User: The serine that carries the phosphopantetheine arm of acyl carrier proteins lies within the site on this target, an acyl carrier protein from Bacteroidales.

The target sequence: MTREDIIAKVNSLLAEEFEIEESEFAPDANLKDTLQLDSINLVDLIALVQFNYKVTIPVEDLKKIQTFDNLYDYIFEHQAA

The starting antibody Fv: VH: QVQLVQSGAEVKKPGSSVKVSCKASGGSSFLEEFSWVRQAPGQGLEWMGWIFSLLDSTNYAQKFQGRVIITADESSNTAYMELNSLKSEDTAVYYCAKLEFIRDEDGGITGVTGLEIWGQGTMVTVSS VL: DIVLTQTPLSLPVSLGDQASISCRSSQSFVDRRGETHLHWYLQKPGQSPKLLIYKVSNRASGVPDRFSGSGSGTDFTLKISRVEAEDLGVYFCSQLLDNGIVTFGAGTKLELK

Modelled complex:
Amino acid sequence: MTREDIIAKVNSLLAEEFEIEESEFAPDANLKDTLQLDSINLVDLIALVQFNYKVTIPVEDLKKIQTFDNLYDYIFEHQAA
Amino acid sequence: QVQLVQSGAEVKKPGSSVKVSCKASGGSSFLEEFSWVRQAPGQGLEWMGWIFSLLDSTNYAQKFQGRVIITADESSNTAYMELNSLKSEDTAVYYCAKLEFIRDEDGGITGVTGLEIWGQGTMVTVSS
Amino acid sequence: DIVLTQTPLSLPVSLGDQASISCRSSQSFVDRRGETHLHWYLQKPGQSPKLLIYKVSNRASGVPDRFSGSGSGTDFTLKISRVEAEDLGVYFCSQLLDNGIVTFGAGTKLELK
């Protein structure tokens, strides 16, 4: 998928899952604050991404994923398995 | 094996503060959620709050809101609990405990456990 | 306030007995993955609590299969098929709720008659 396709799909998935308008998903916005993440719904986020994009997000990589742009970049870079 | 080692027992006067440390060793990651749980003599377990360092997030039980501060230093794998304005009713054993991420074969996160790893406890005595 | 009510508060047994401990929550919470974060702990005298069962029915590492958990909604049960001396102590249920708050039940003391 192109980066643009990733953005469109992931934003749609997250908006539906977390019941938040896509207009709140600025590329430099913090994922934690925008999605109001806690330990349970962080697992929901990770599971959603892993399933829909066939990627693996190990615990060690989670600190790399702070903003929406970080998430899009991570998916784009790891999807080519 | 992950181990949680807490700082030693403390005797405090009413109105003072205490800061208990909890050092994690032997684990693959210090990114999971840490809770602080206390137990007054002869009483049950009382959850005080948690810190989730990965998300820079804390949550406190309403009873302790405004008196407790939970922090973590990832570089030293140490969590801290500070309880201010101590009263005799704060005399208790204070435990740190952490949950674990459940991982699949590729290391991907699939869930969380309960409070799986517990420290040995720290006795804090508040007396005049 | 969210309350976990454990019954009984004291459970005298003979070794080899079956034991059953109830935990009732004043609030139900099931996460988006369909899971309930209801856990059971054992605290032996002078020791830290130990996780026995997580998320209703999953045995923690090293926990014998004589321990089983069950339940749904607001009603949960811990069973011990044959009580051994090492099982004596205080059992606590605990629940993570939708607002991120953790609560503990008051405990059930499993003790010899």
């Amino acid at each position: 998928m192109t980066r643009e396709d990733i953005i469109a799909k992931v934003n749609s998935l997250l908006a539906e899952e977390f019941e938040i308008e896509e207009s709140e998903f600025a590329p430099d916005a913090n994922l934690k604050d925008t999605l109001q993440l806690d330990s349970i719904n962080l697992v929901d986020l990770i599971a959603l991404v892993q399933f829909n994009y066939k990627v693996t997000i190990p615990v060690e990589d989670l600190k790399k994923i702070q903003t929406f742009d970080n998430l899009y970049d991570y998916i784009f870079e790891h999807q080519a398995a | 094996q992950v181990q949680l080692v807490q700082s030693g027992a403390e005797v405090k006067k009413p109105g003072s503060s205490v800061k208990v440390s909890c050092k994690a060793s032997g684990g693959s990651s210090f990114l999971e959620e840490f809770s602080w749980v206390r137990q007054a003599p002869g009483q049950g377990l009382e959850w005080m709050g948690w810190i989730f360092s990965l998300l820079d997030s804390t949550n406190y039980a309403q009873k302790f809101q405004g008196r407790v501060i939970i922090t973590a230093d990832e570089s030293s794998n140490t969590a801290y609990m500070e309880l201010n304005s101590l009263k005799s009713e704060d005399t208790a054993v204070y435990y740190c405990a952490k949950l674990e991420f459940i991982r699949d074969e590729d290391g991907g996160i699939t869930g969380v456990t309960g409070l799986e790893i517990w420290g040995q406890g720290t006795m804090v005595t508040v007396s005049s | 306030d969210i309350v976990l009510t454990q019954t009984p508060l004291s459970l005298p047994v003979s070794l080899g007995d079956q034991a059953s401990i109830s935990c009732r929550s004043s609030q139900s919470f099931v996460d988006r993955r369909g899971e309930t974060h209801l856990h059971w702990y054992l605290q032996k005298p002078g020791q830290s609590p130990k996780l026995l069962i997580y998320k209703v029915s999953n045995r923690a590492s090293g926990v014998p299969d004589r321990f089983s958990g069950s339940g749904s909604g607001t009603d949960f049960t811990l069973k011990i098929s044959r009580v051994e001396a090492e099982d004596l102590g205080v059992y606590f249920c605990s629940q993570l709720l939708d607002n991120g708050i953790v609560t503990f039940g008051a405990g059930t003391k499993l003790e010899l008659k």

How do they meet?

Expert: All structures and binding effects here are predicted by computation, not measured. Numbering is sequential along each chain; antibody residues carry VH or VL, and unprefixed residues are the target's.

That serine, Ser39, hydrogen-bonds to VH Glu33. VL surrounds neighbouring Ile40 and reaches Asp44, while VH covers Lys32, Leu37 and the helical Val59 and Leu62. Each candidate is compared with the reference, the best design so far.

User: What does VH p.Leu31Asn/p.Glu33Gln/p.Thr110Val do?

Expert: It ranks worse. VH Leu31 rests on Val59 and Lys63, whereas the polar asparagine finds no steady partner, a plausible cost. VH Gln33 keeps the Ser39 bond and VH Val110 still only grazes Val43. Elsewhere, VL Arg32 loses its bond to the Glu17 backbone.

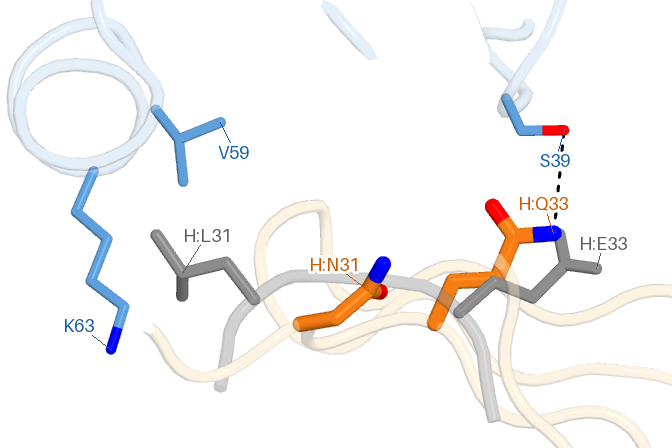
VH p.Leu31Asn/p.Glu33Gln near Ser39, Val59 and Lys63, with old side chains gray, new ones orange and target residues blue. The close-ups each come from a single predicted structure, whose polar contacts are dashed; a bond that most other predictions lack is treated as absent in the text.

User: And VH p.Leu55Glu/p.Arg103Gly/p.Gly108Ser?

Expert: This scores below the reference. No reliable pose emerges, so the new contacts are unknown. The edits put a charge where VH Leu55 lies against Lys32, Leu37 and Asp38, and remove the arginine that covers Val59 and pairs with Glu60. Either could hurt.

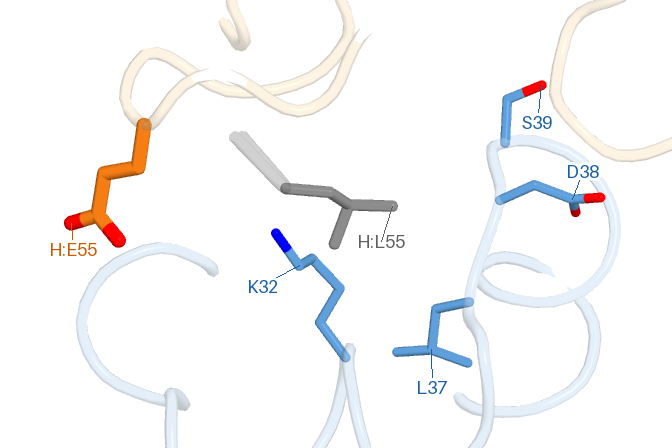
VH p.Leu55Glu laid onto the reference pose, beside Lys32, Leu37, Asp38 and Ser39.

User: What about VH p.Leu55Gly/p.Ser57Glu with VL p.Arg32Phe?

Expert: The modelled interaction gets weaker. The pose shifts, and VH Gly55 gives up the leucine's packing. VL Phe32 trades polar links to Glu17 and Asp44 for packing on Phe18, Leu37, Asp44 and Leu45, while VH Glu57 bonds to Lys32 and Ser39. These gains apparently fail to repay the losses.

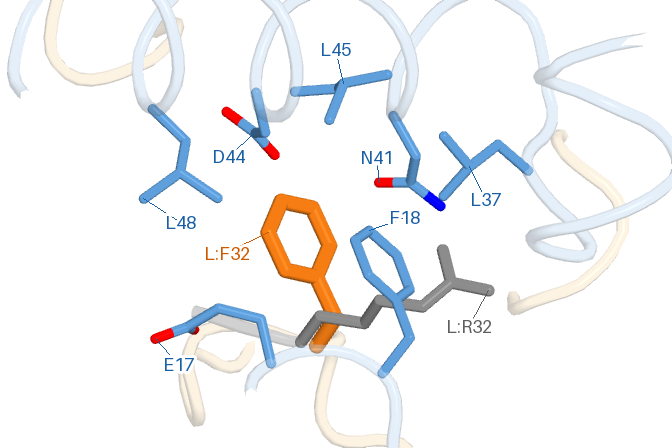
VL p.Arg32Phe near Glu17, Phe18, Leu37, Asp44 and Leu45, with the old binder laid onto the new pose.

User: How does VH p.Glu33Gln/p.Asp106Tyr/p.Gly111Ala fare?

Expert: It ranks about level. Glutamine preserves the Ser39 hydrogen bond, which seems not to need a charge. VH Tyr106 and VH Ala111 only skim Thr56 and Val43, like their predecessors.

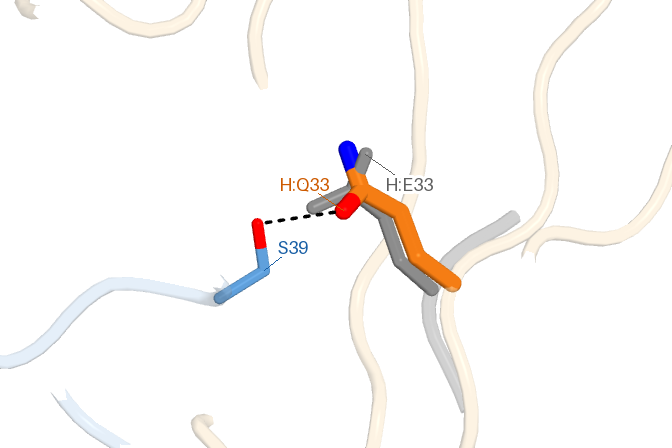
VH p.Glu33Gln beside Ser39.

User: What happens with VH p.Ser57Thr and VL p.Asp98Glu/p.Gly100Asp?

Expert: The calculation favors it, and it becomes the reference. None of the old residues has a steady contact. Now VH Thr57 leans on Lys32, VL Glu98 brushes Asp38, and VL Asp100 hydrogen-bonds to both the backbone and side chain of Ser39. Those bonds may outweigh repulsion from nearby Asp38, though no edit is tested alone. Meanwhile, VH Leu31 leaves Val59 and Lys63.

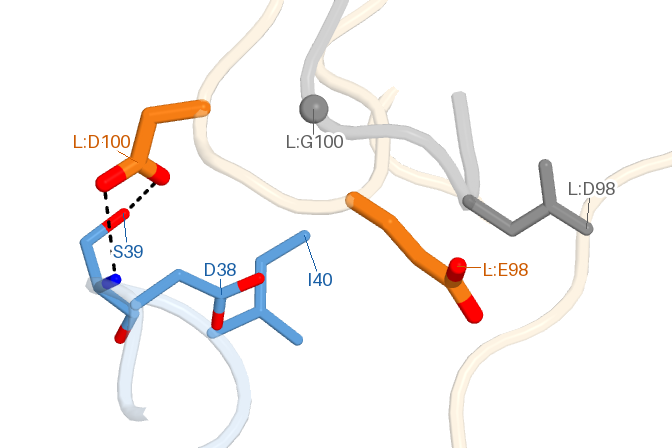
VL p.Asp98Glu/p.Gly100Asp near Asp38, Ser39 and Ile40.

User: And VH p.Leu55Glu with VL p.Leu96Tyr/p.Leu97Tyr?

Expert: It is expected to be a far weaker binder. VH Glu55 gains a salt bridge to Lys32 but abandons Leu37. VL Tyr96 stays on Ile40 and bonds to Asp38, which VL Tyr97 grazes. VH Phe52 and VH Phe101 both lose Leu42, so new polar contacts may come at the expense of hydrophobic ones.

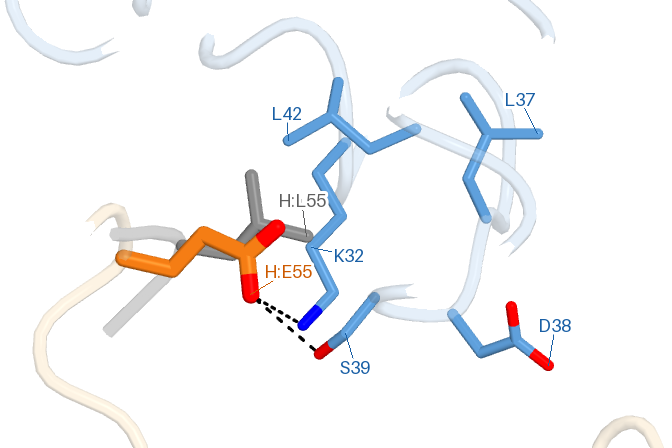
VH p.Leu55Glu near Lys32, Leu37, Asp38 and Leu42.

User: What of VH p.Gly107Gln/p.Thr110Lys with VL p.Asp100Gln?

Expert: That ranks far worse. VL Gln100 replaces the like-charge encounter with a hydrogen bond to Asp38, but surrenders the bonds to Ser39, suggesting that they matter more than the repulsion. VH Gln107 settles on Pro58, and VH Lys110 brings a charge near hydrophobic Val43; either could share the blame.

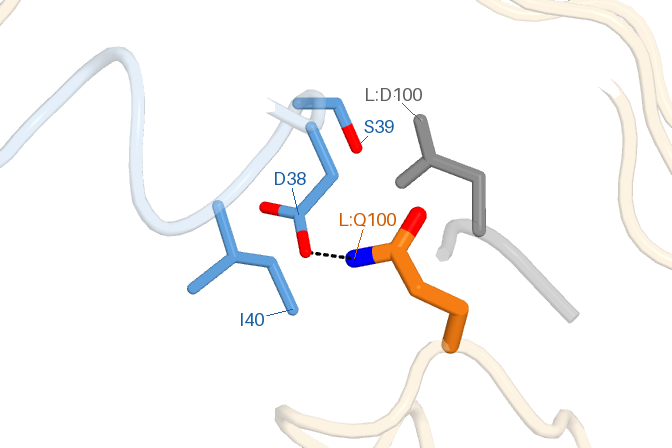
VL p.Asp100Gln beside Asp38, Ser39 and Ile40.

User: How about VH p.Phe52Thr/p.Asp56Gln/p.Asp106Gln?

Expert: The ranking hardly moves. Both glutamines stay at the fringe, but VH Thr52 loses the ring's packing on Ser39 and Leu42. The contacts do not explain why that is tolerated.

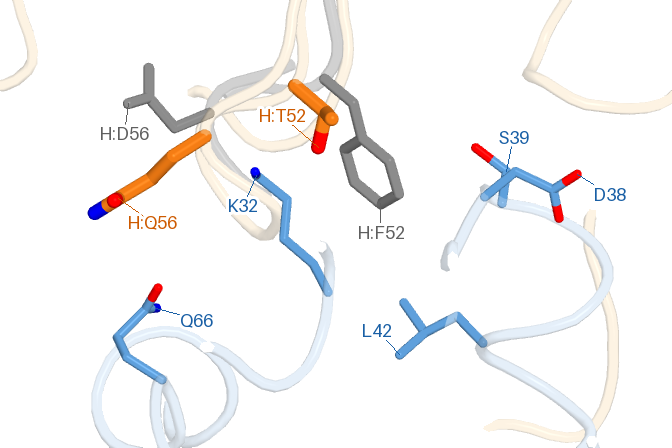
VH p.Phe52Thr/p.Asp56Gln near Lys32, Ser39, Leu42 and Gln66.

User: And VH p.Leu99Ile/p.Gly111Lys with VL p.Glu98Leu?

Expert: It scores far below the reference. The old residues only brush Ser39, Val43 and Asp38, respectively, and the candidate has no dependable pose. A long, charged lysine may not fit where glycine sits, but that is conjecture.

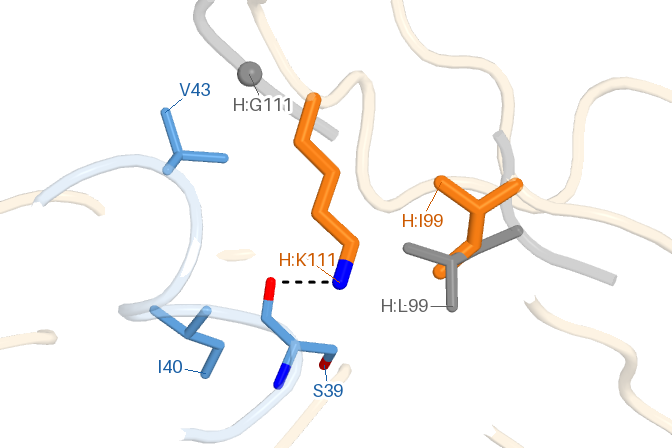
VH p.Leu99Ile/p.Gly111Lys near Ser39, Ile40 and Val43.

User: What does VH p.Leu54Phe/p.Asp56Glu/p.Arg103Lys change?

Expert: Predicted binding is essentially unchanged. VH Phe54 adds Leu62 to the leucine's contact with Lys63, VH Lys103 has less hold on Val59 than arginine, and VH Glu56 remains peripheral. Gain and loss may cancel.

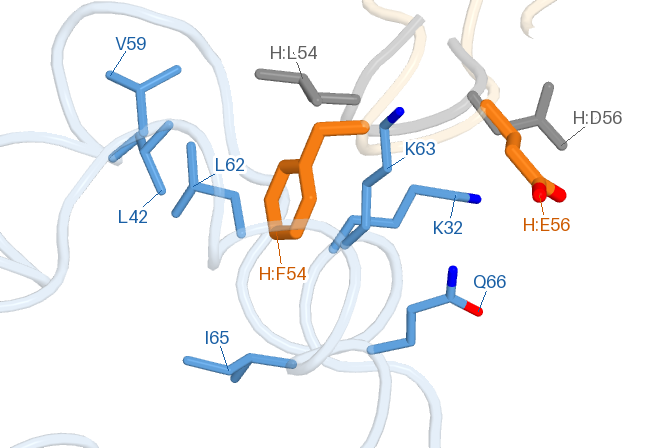
VH p.Leu54Phe/p.Asp56Glu near Lys32, Leu62, Lys63 and Gln66.

User: What about VH p.Asp56Gln/p.Phe101Ile with VL p.Leu96Tyr?

Expert: The calculation strongly disfavors it, and yields no trustworthy pose. VH Gln56 is tolerated in an earlier candidate, so suspicion falls on losing the VH Phe101 ring from Leu42 and Val59, or on crowding Ile40 with VL Tyr96, now present in two large declines.

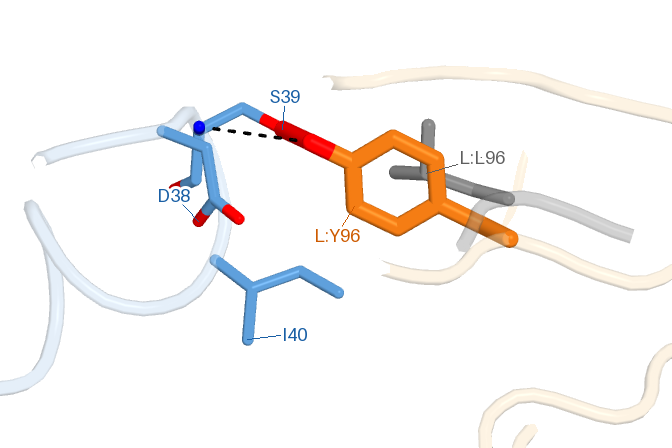
VL p.Leu96Tyr near Asp38, Ser39 and Ile40.

User: And VH p.Phe30Ser with VL p.Phe29Trp/p.Asn99Ser?

Expert: It scores about even with the reference. VH Ser30 lets go of Val59, but VL Trp29 covers Ile40 as phenylalanine does. VL Ser99 retains the bond to Asp38, which uses the antibody's backbone and so need not depend on the side chain.

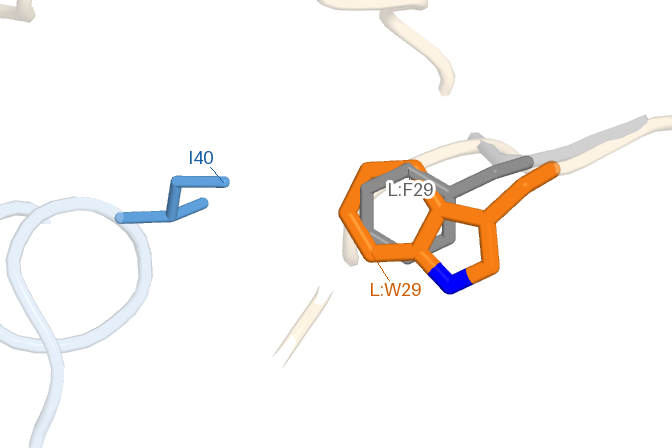
VL p.Phe29Trp beside Ile40.

User: How does VH p.Phe30Ser/p.Glu33Gln/p.Gly107Asn do?

Expert: The calculation shows no real preference. The VH Phe30 contact with Val59 again seems dispensable. VH Gln33 only grazes Ser39, as the glutamate now does, and VH Asn107 approaches Thr56, Pro58 and Glu60 without bonding.

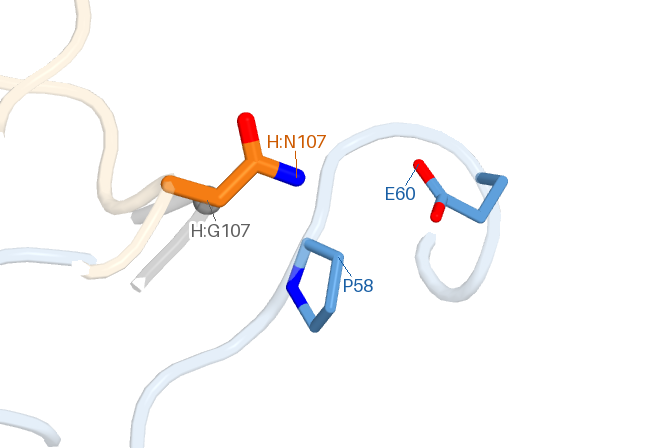
VH p.Gly107Asn near Pro58 and Glu60.

User: What about VH p.Phe30Ser/p.Glu32Asp with VL p.Val102Thr?

Expert: It ranks much the same. Both VH positions release Val59, with the serine touching Glu60 instead, and VL position 102 stays clear of the target. Cover from CDR-H3 may suffice for Val59.

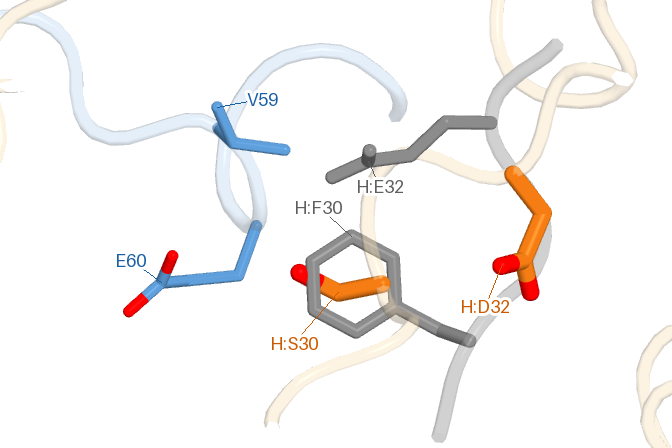
VH p.Phe30Ser/p.Glu32Asp near Val59 and Glu60.

User: And VH p.Leu55Tyr/p.Ile109Met with VL p.Leu97Tyr?

Expert: The modelled interaction holds steady. VH Tyr55 keeps Lys32 and Leu37 and adds Gln66, while VH Met109 preserves packing on Ile46 and Val59. Both offer comparable nonpolar surface. VL Tyr97 merely skims Ile40, and its tolerance here points to its companion edits in the earlier decline.

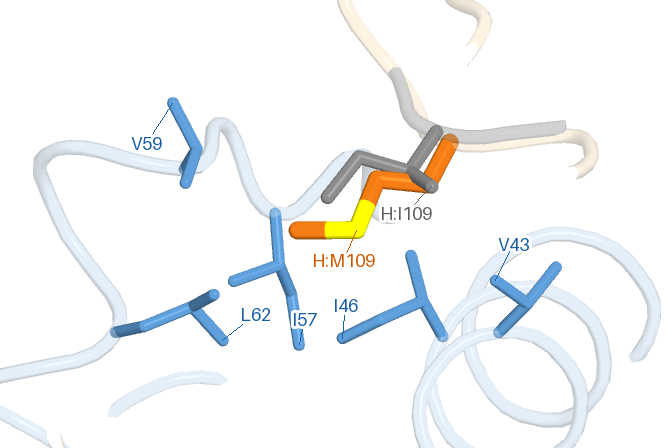
VH p.Ile109Met near Val43, Ile46, Val59 and Leu62.

User: What does VH p.Ser53Leu/p.Gly107Asn/p.Gly108Ala do?

Expert: It is expected to be a stronger binder and becomes the reference. Where glycine only brushes the target, VH Asn107 makes a backbone-to-backbone hydrogen bond with Val59 and also bonds to Glu60. The same asparagine makes neither bond earlier, so context matters: VH Ala108, lightly touching Ile46 and Thr56 through Pro58, may steady the loop. VH Leu53 grazes Lys63, and VL Arg32 gains a salt bridge to Glu19.

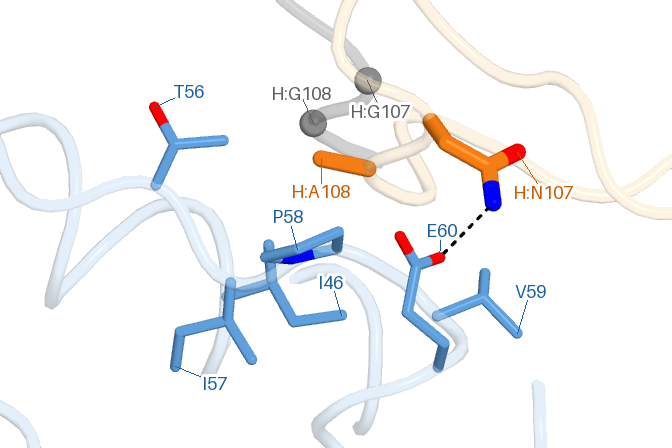
VH p.Gly107Asn/p.Gly108Ala near Ile46, Thr56, Pro58, Val59 and Glu60.

User: And VH p.Leu55Met/p.Arg103Glu with VL p.Glu98Leu?

Expert: The modelled interaction gets much weaker. VH Met55 retains Lys32 and Leu37, but VH Glu103 loosens from Val59 and VH Asn107 loses its bonds, perhaps because the new acid repels Glu60. VL Leu98 still just grazes Asp38, yet appears in a second large decline, which its contacts do not explain.

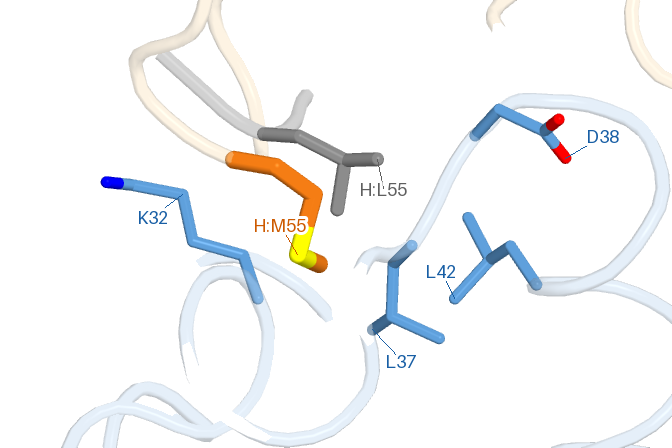
VH p.Leu55Met near Lys32, Leu37, Asp38 and Leu42.

User: What about VH p.Ser29Leu/p.Arg103Tyr/p.Thr110Val?

Expert: It scores above the reference and replaces it. VH Tyr103 rests on Val59 as arginine does, and VH Val110 grazes Val43 as threonine does. VH position 29 has no steady contact either way. Less polar surfaces may suit those valines, but the contacts show no clear gain, and the valine edit also appears in a worse-ranking candidate.

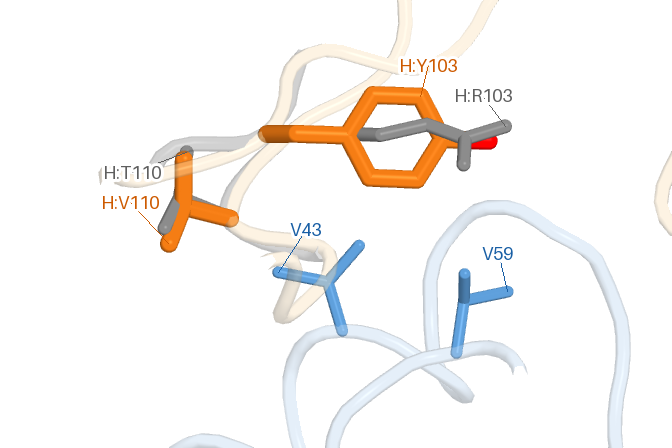
VH p.Arg103Tyr/p.Thr110Val near Val43 and Val59.

User: Which design is best overall?

Expert: This latest one, which ranks far better than the start and has a confidently predicted interface. It carries VH p.Ser29Leu/p.Ser53Leu/p.Ser57Thr/p.Arg103Tyr/p.Gly107Asn/p.Gly108Ala/p.Thr110Val and VL p.Asp98Glu/p.Gly100Asp.

Its sequence: VH: QVQLVQSGAEVKKPGSSVKVSCKASGGSLFLEEFSWVRQAPGQGLEWMGWIFLLLDTTNYAQKFQGRVIITADESSNTAYMELNSLKSEDTAVYYCAKLEFIYDEDNAIVGVTGLEIWGQGTMVTVSS VL: DIVLTQTPLSLPVSLGDQASISCRSSQSFVDRRGETHLHWYLQKPGQSPKLLIYKVSNRASGVPDRFSGSGSGTDFTLKISRVEAEDLGVYFCSQLLENDIVTFGAGTKLELK

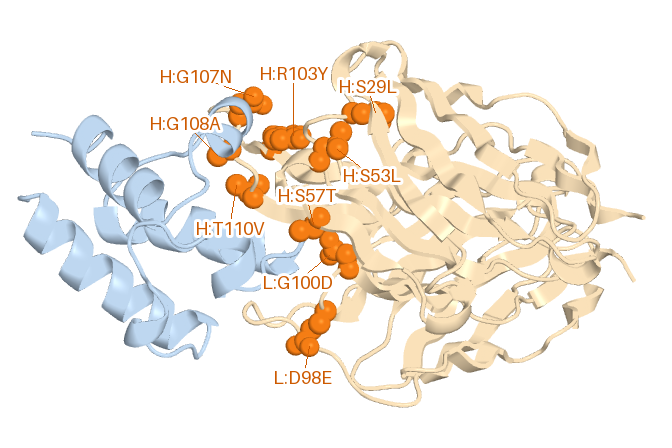
The final complex, target pale blue and antibody pale orange, with side chains that differ from the start as orange spheres.

User: What does this target want from a binder?

Expert: The predictions favor hydrophobic cover with well-placed hydrogen bonds. Ser39 suits a short acceptor such as VL Asp100, even beside Asp38. Ile40 is enclosed by VL Leu96, VL His37 and an aromatic at VL position 29. Lys32 and Leu37 suit leucine or tyrosine at VH position 55, with VH Thr57 alongside. Val59 takes nonpolar packing from VH Tyr103 and VH Ile109, while VH Asn107, next to VH Ala108, bonds to its backbone and to Glu60. VL Arg32 and VL Arg33 meet the acidic edge at Glu17 and Asp44.

Since edits come in groups, the warnings are inferences. The calculation disfavors candidates with glutamate or glycine at VH positions 55 or 103, lysine at VH positions 110 or 111 near Val43, tyrosine at VL position 96, leucine at VL position 98, or glutamine displacing VL Asp100 from Ser39.